Design review of a minibinder against an OmpA/MotB domain protein

The starting design was a 65-residue minibinder that laid a helix and a strand against an OmpA/MotB domain protein from Pseudomonadota. All structures and outcomes here were computed, and none was tested by experiment.

Target: MNARIVFPLLLVASLSACVSQSTYKQEVQQVDTLSVQNKAYAQLTQQLQTEIQADQVKIKQLEGRLTVTLVDEIVFSSGSAEMNMKGRATIDKIVGTLQNAAGKRIVVEGYTDNTPIGPGLRSRYPTNWELSTARACDVVRYLQAAGIDPVRLEAAGFGEYQPVAANDTPAGRSQNRRIDIVLMDMGLK

Starting design: MKLRSIEEIALRAARIAREHPGSGAPVRVPAQAIENQEDALRRLYERMREGYPFASYEDFLRRLS

Computed backbone of the complex, before any changes:
Amino acid sequence: MNARIVFPLLLVASLSACVSQSTYKQEVQQVDTLSVQNKAYAQLTQQLQTEIQADQVKIKQLEGRLTVTLVDEIVFSSGSAEMNMKGRATIDKIVGTLQNAAGKRIVVEGYTDNTPIGPGLRSRYPTNWELSTARACDVVRYLQAAGIDPVRLEAAGFGEYQPVAANDTPAGRSQNRRIDIVLMDMGLK
Amino acid sequence: MKLRSIEEIALRAARIAREHPGSGAPVRVPAQAIENQEDALRRLYERMREGYPFASYEDFLRRLS
């Protein structure tokens, strides 16, 4: 009994002395890796304070995903899949944080309400499938041009089929018209 | 078929979703920019087939056209 206790203590003490600098560097690297998402969350919250206070951006962390939700109206001109000047300026604030979140996928998710595409846009975007996908794609193209490695980037269009609020009220439709920028581990779907 | 931009491939992929109303799966477009297109189309195929049935890669290409 005592010999087994002494043996583990001696082994731990010896290895701690020889390995403690190496183990410390590994643990710091593991803590940094595990906290990459938490650091990004804190930085994004600081960088987007104005937009959060204006109810134009929400940031949440759930199930290994860090999600920045932007209302479509601040990112895109009405009836456009191309980002407006404010949308680009908002993305510019956070590019560095997204770049520095090493080892994370970045998925840009486009969502709409259930309003049919208007006549002026229908030839280019027949349905909300095309509009949501094109909007997500434009944000991805911007992020890639800003220097984010395309192996980390994906656009996803959800059409009108993932509502977060009721589509039968103006307030619910406004919540459904959104872009999500999602950081997650590379292996998650 | 020849990819000119991620936007072109995105709209063609979204048409598959529009023409397949029962699926409900998202349209997923990897950003890897390969202008010459076989690698990009293979990557798109592998992502889209997770939510949309294709008999083969050739079937996917016909439907994407």

The binder's first helix, from Ile6 to Ala17, ran along the target helix spanning Trp129 to Arg141. Binder Val27, Val29 and Ala31 made backbone hydrogen bonds with target Gly157, Ala155 and Leu153. Salt bridges joined binder Glu7 to target Arg124 and Arg141, Arg18 to Glu130, Glu50 to Lys189, and both Arg28 and Arg47 to Glu154, although these two arginines also lay near the target's Arg105.

Step 1. Arginine in place of Ile6 and valine in place of Tyr52 probably left the binder holding the target far less tightly. Ile6 had rested against target Arg141, while Tyr52, in a loop, had only grazed Trp129. The variant could not be placed reliably. Repulsion between Arg6 and Arg141 was a plausible cause, though the two substitutions were not separated.

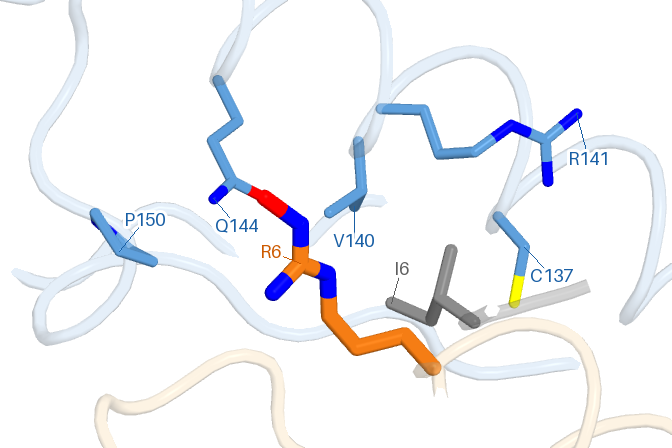
Arginine in place of Ile6 near target Cys137, Val140 and Arg141, with the old side chain gray, the new one orange and target residues blue. Dashes in these pictures mark polar contacts in a single prediction; the description keeps to bonds found in a majority of the models.

Step 2. The binder was modified with leucine in place of Pro30 and isoleucine in place of Ala33, and its predicted affinity fell steeply. Pro30, on the strand, had brushed target Leu153 and Glu154, and Ala33, in the following loop, had brushed Pro150. No dependable binding arrangement emerged, a loss that such marginal contacts did not explain.

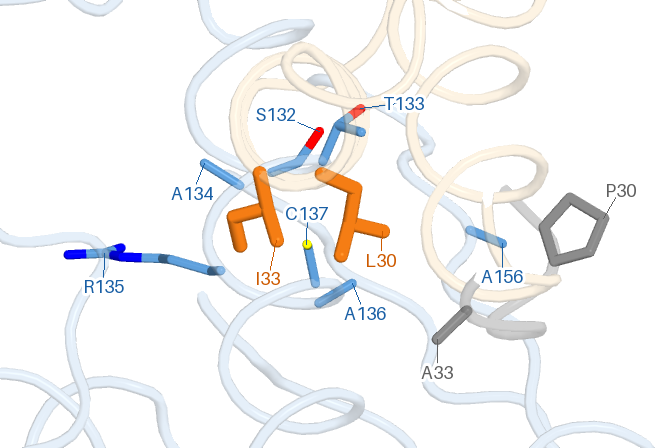
Leucine in place of Pro30 and isoleucine in place of Ala33, laid onto the earlier pose, with target Ser132 to Cys137 and Ala156.

Step 3. With phenylalanine in place of Ile6, serine in place of Arg28 and asparagine in place of Gln32, the target was predicted to find the binder a far tighter partner. Position 6 shifted from target Arg141 to the nonpolar Cys137 and Val140. Ser28 traded a salt bridge with Glu154 for a hydrogen bond, met Ala156, and removed a positive charge from beside Arg105. Asn32 touched Pro150 instead of Val151, and binder Leu11 left Tyr125 and gained Thr133 and Ala134. Closer helix packing and less repulsion may both have helped. All three substitutions entered the incumbent, the best design so far.

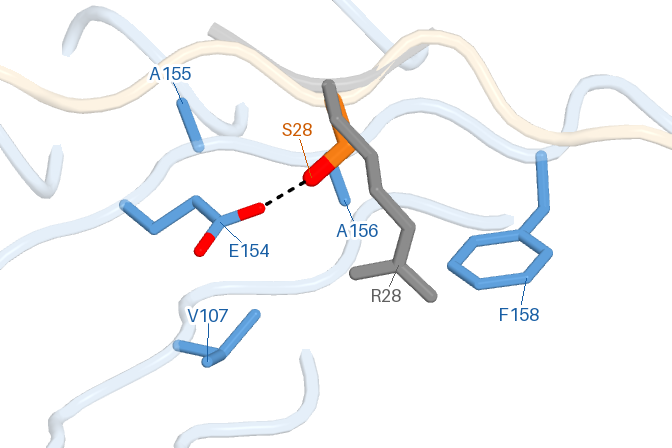
Serine in place of Arg28, with target Glu154, Ala155 and Ala156.

Step 4. Aspartate in place of Glu7, valine in place of Leu11 and lysine in place of Arg47 probably weakened binding greatly. Asp7 formed a salt bridge with target Arg141 but lacked Glu7's contact with Cys137. Leu11 had covered Glu130, Thr133 and Ala134, whereas Val11 only skimmed Glu130. Lys47 kept the arginine's charged neighbors, so the shortened helix side chains were the likelier cause. The incumbent stayed.

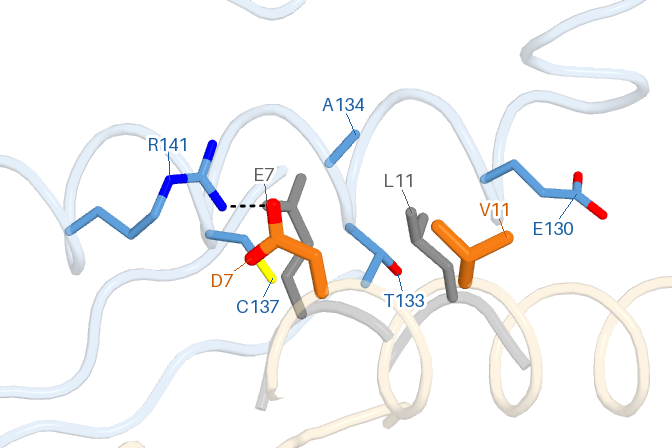
Aspartate in place of Glu7 and valine in place of Leu11, with target Glu130, Thr133, Ala134, Cys137 and Arg141.

Step 5. The sole substitution was tyrosine in place of Phe6, and computed affinity fell. The ring still lay against target Cys137 and Val140, and the tyrosine added a hydrogen bond to the backbone of Arg141. That bond may not have repaid the cost of crowding in a hydroxyl and stripping it of water. Phe6 was retained.

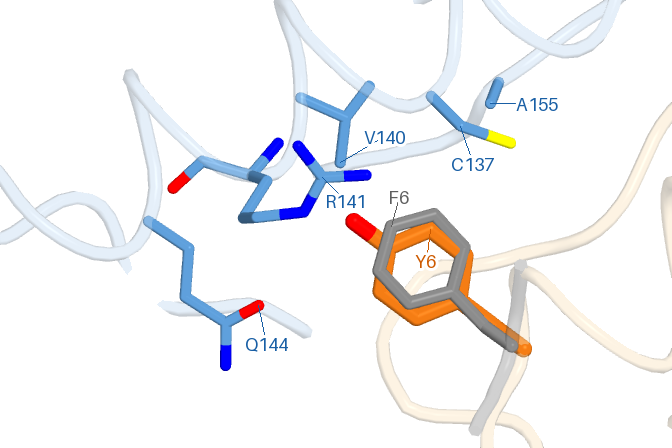
Tyrosine in place of Phe6, with target Cys137, Val140 and Arg141.

Step 6. Given valine in place of Ala25, the binder was predicted to be a tighter partner. Either residue, in the loop before the strand, made only glancing contact with target Trp129, but binder Pro21 now met Tyr161. The branched valine may have steadied the loop, though its own contacts did not account for the gain. Val25 was carried forward.

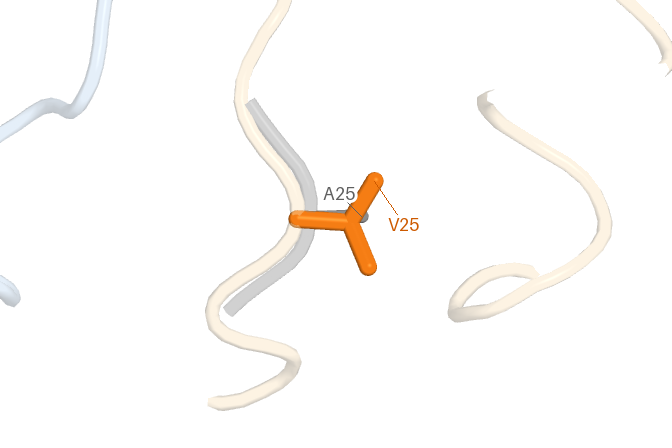
Valine in place of Ala25, with no target residue close enough to be drawn.

Step 7. Isoleucine in place of Phe6, tyrosine in place of Ser28 and alanine in place of Asn32 probably left binding much weaker. Ile6 reached the same target residues as Phe6 now did: Cys137, Val140 and Arg141. Tyr28 lay over Glu154 and Ala156 without the serine's hydrogen bond, and Ala32 switched from Pro150 to Val151. Binder Leu11 returned to Tyr125, losing Thr133 and Ala134, which suggested that the helix had slipped back toward its starting position. The incumbent stood.

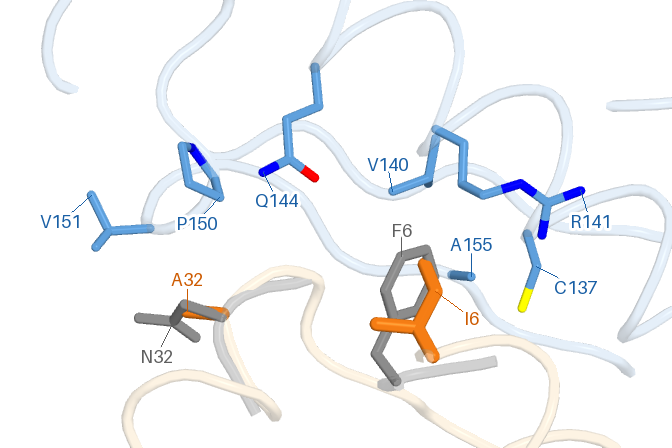
Isoleucine in place of Phe6 and alanine in place of Asn32, with target Cys137, Val140, Arg141, Pro150 and Val151.

Step 8. The loop was modified with lysine in place of Pro21, and predicted affinity held about steady. The proline had leaned on target Tyr161, which the lysine scarcely reached. That contact therefore seemed to contribute little, making it a doubtful explanation for step 6. Pro21 remained.

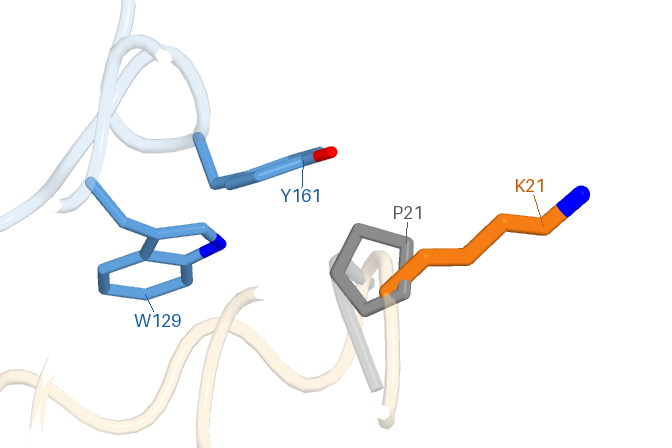
Lysine in place of Pro21, with target Trp129 and Tyr161.

Step 9. With valine in place of Leu11, isoleucine in place of Val29 and glutamate in place of Arg47, the modelled binder became a far looser partner. Val11 gave up leucine's packing and only grazed target Thr133. Ile29 kept the backbone bond to Ala155, but neighboring Ser28 lost Ala156. Glu47 had no lasting contact, forfeiting the salt bridge to Glu154. The echo of step 4 pointed to valine being too short at position 11, without isolating it. Nothing was kept.

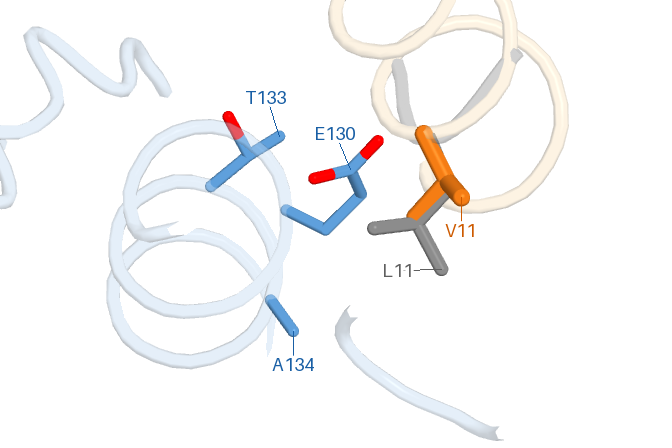
Valine in place of Leu11, with target Glu130, Thr133 and Ala134.

Step 10. Phenylalanine in place of Ala17 and lysine in place of Pro30 probably tightened binding. At the end of the helix, Phe17 kept the alanine's packing and backbone hydrogen bond with target Trp129, while offering a larger, aromatic surface. Lys30 lay against the oppositely charged Glu154, which proline had hardly touched. Binder Arg18 added packing against Glu130, and Arg47 lost its salt bridge to Glu154, suggesting that this bridge was dispensable. Either substitution could have supplied the gain, and both joined the incumbent.

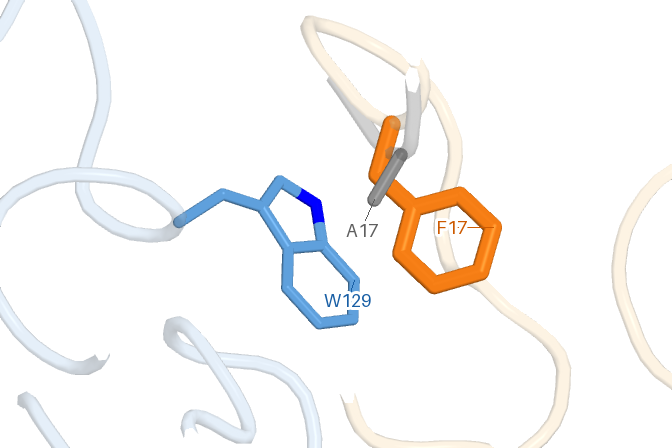
Phenylalanine in place of Ala17, with target Trp129.

Step 11. The only change was phenylalanine in place of Ala14, and predicted affinity dropped sharply. The alanine's methyl group had nestled among target Trp129, Glu130 and Thr133. With phenylalanine there was no credible placement of the binder, most likely because the ring could not fit where the helices met so closely. Ala14 stayed.

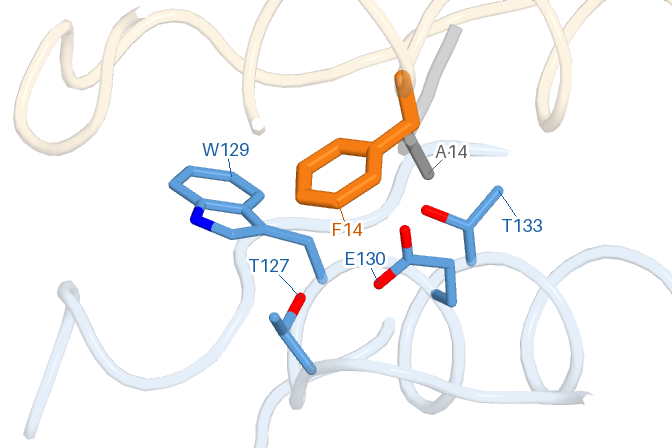
Phenylalanine in place of Ala14, with target Trp129, Glu130 and Thr133.

Step 12. With phenylalanine in place of Leu11, tyrosine in place of Arg15 and lysine in place of Ser28, the target was expected to find the binder a looser partner. Phe11 kept target Glu130 but exchanged Thr133 and Ala134 for Tyr125. Arg15 had skimmed Glu130, whereas Tyr15 met Pro126, and binder Arg18 lost both Pro126 and its salt bridge to Glu130. Lys28 dropped the hydrogen bond to Glu154 and returned positive charge to the vicinity of Arg105. Any of these could have contributed, and the incumbent was unchanged.

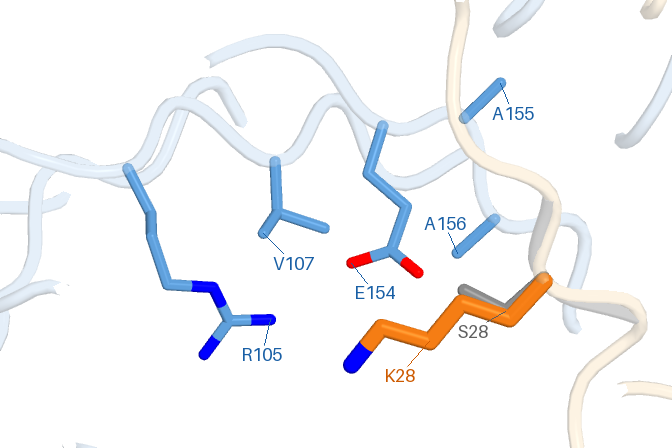
Lysine in place of Ser28, with target Arg105, Glu154 and Ala156.

Step 13. Histidine in place of Phe6, aspartate in place of Glu7 and serine in place of Ala10 probably left binding far weaker. Phe6 had covered target Cys137, Val140 and Arg141, Glu7 had touched Cys137 and paired with Arg141, and Ala10 had brushed Thr133 and Cys137. The variant's position on the target was unresolved. Together, the substitutions presumably made this helix face too polar for the patch around Cys137, and none was adopted.

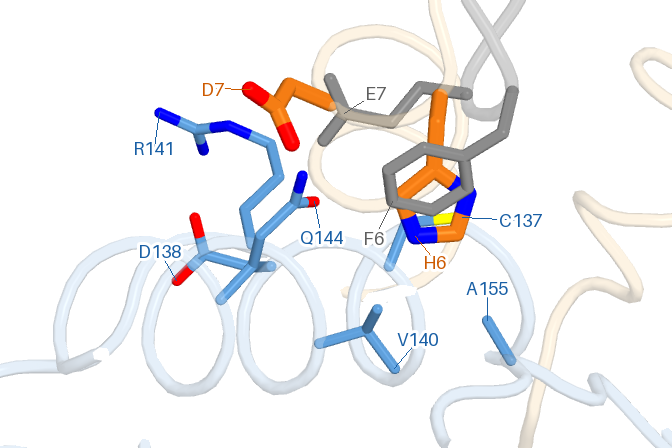
Histidine in place of Phe6 and aspartate in place of Glu7, laid onto the earlier pose, with target Cys137, Val140 and Arg141.

Step 14. The binder received alanine in place of Phe17, glutamine in place of Asn32 and leucine in place of Ile34, and its computed affinity declined. Ala17 still touched target Trp129 but lacked the backbone hydrogen bond, while binder Ala14 lost Thr133 and Arg18 lost its packing against Glu130. Gln32 added Val151 to Pro150, and neither residue at position 34 held a contact. This was consistent with Phe17 helping to seat the helix, though it was not changed alone. The incumbent remained.

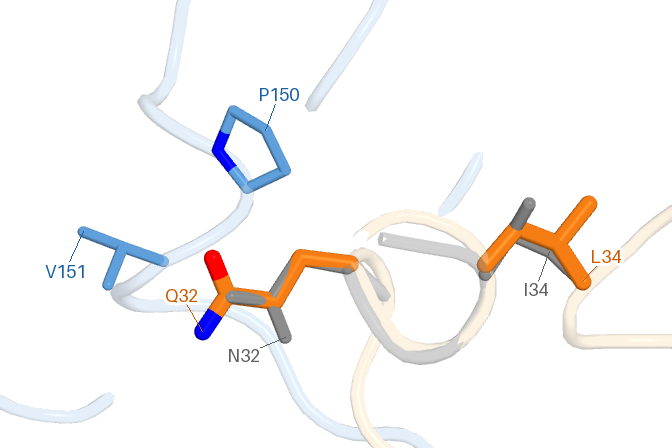
Glutamine in place of Asn32 and leucine in place of Ile34, with target Pro150 and Val151.

Step 15. With alanine in place of Pro26, tyrosine in place of Val27 and alanine in place of Val29, the binder was predicted to be a much looser partner. Pro26 had rested on target Phe158, and the valines had made backbone bonds to Gly157 and Ala155. No trustworthy complex resulted. Such bonds need no particular side chain, but valine favors a strand shape, so the substitutions may have disturbed the pairing indirectly.

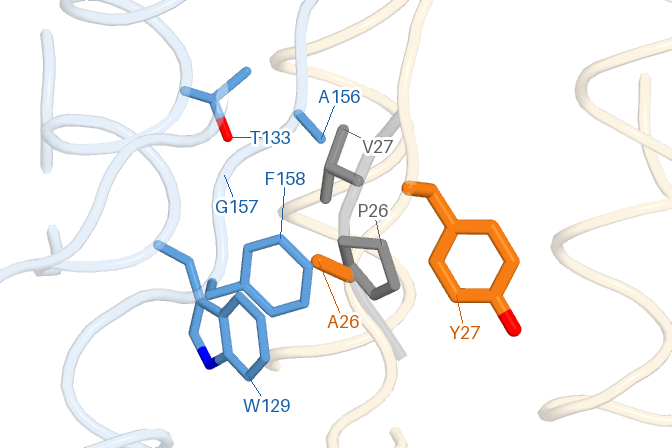
Tyrosine in place of Val27 and alanine in place of Pro26, with target Trp129, Thr133, Gly157 and Phe158.

The best design overall came from step 10 and carried Phe6, Phe17, Val25, Ser28, Lys30 and Asn32. Its interface was modelled with confidence, and its predicted binding was far stronger than the starting design's.

Final design: MKLRSFEEIALRAARIFREHPGSGVPVSVKANAIENQEDALRRLYERMREGYPFASYEDFLRRLS

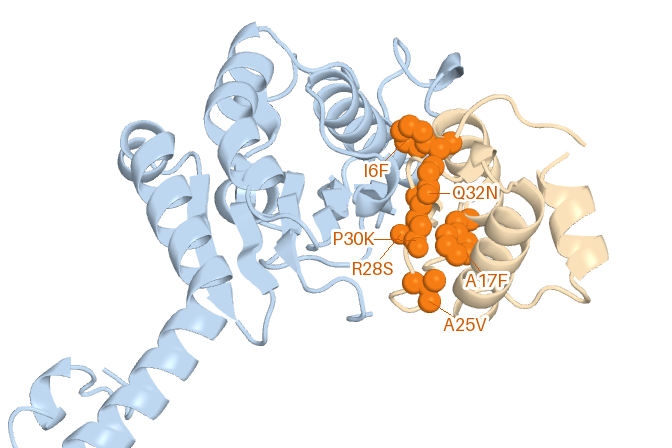
The final complex, with the target pale blue, the binder pale orange and side chains that differ from the start as orange spheres.

Along the target's helix, the predictions favored binder phenylalanine at position 6 against Cys137 and Val140, glutamate at 7 beside Arg141, leucine at 11 over Thr133 and Ala134, a small alanine at 14, phenylalanine at 17 against Trp129, and arginine at 18 paired with Glu130. Along the target's strand, they favored backbone pairing through binder Val27, Val29 and Ala31, with a small, neutral serine at 28 and lysine at 30 meeting Glu154. In the flanking loops they favored valine at 25, proline at 26 against target Phe158, and asparagine at 32 against Pro150, while position 21 tolerated lysine.

The clearest things to avoid, each from a single substitution, were a bulky ring at binder position 14 and a hydroxyl on the ring at 6. Less certainly, because they came in combination, the predictions disfavored charged or polar residues at 6, shorter side chains at 7 and 11, and positive charge at 28 near the target's Arg105.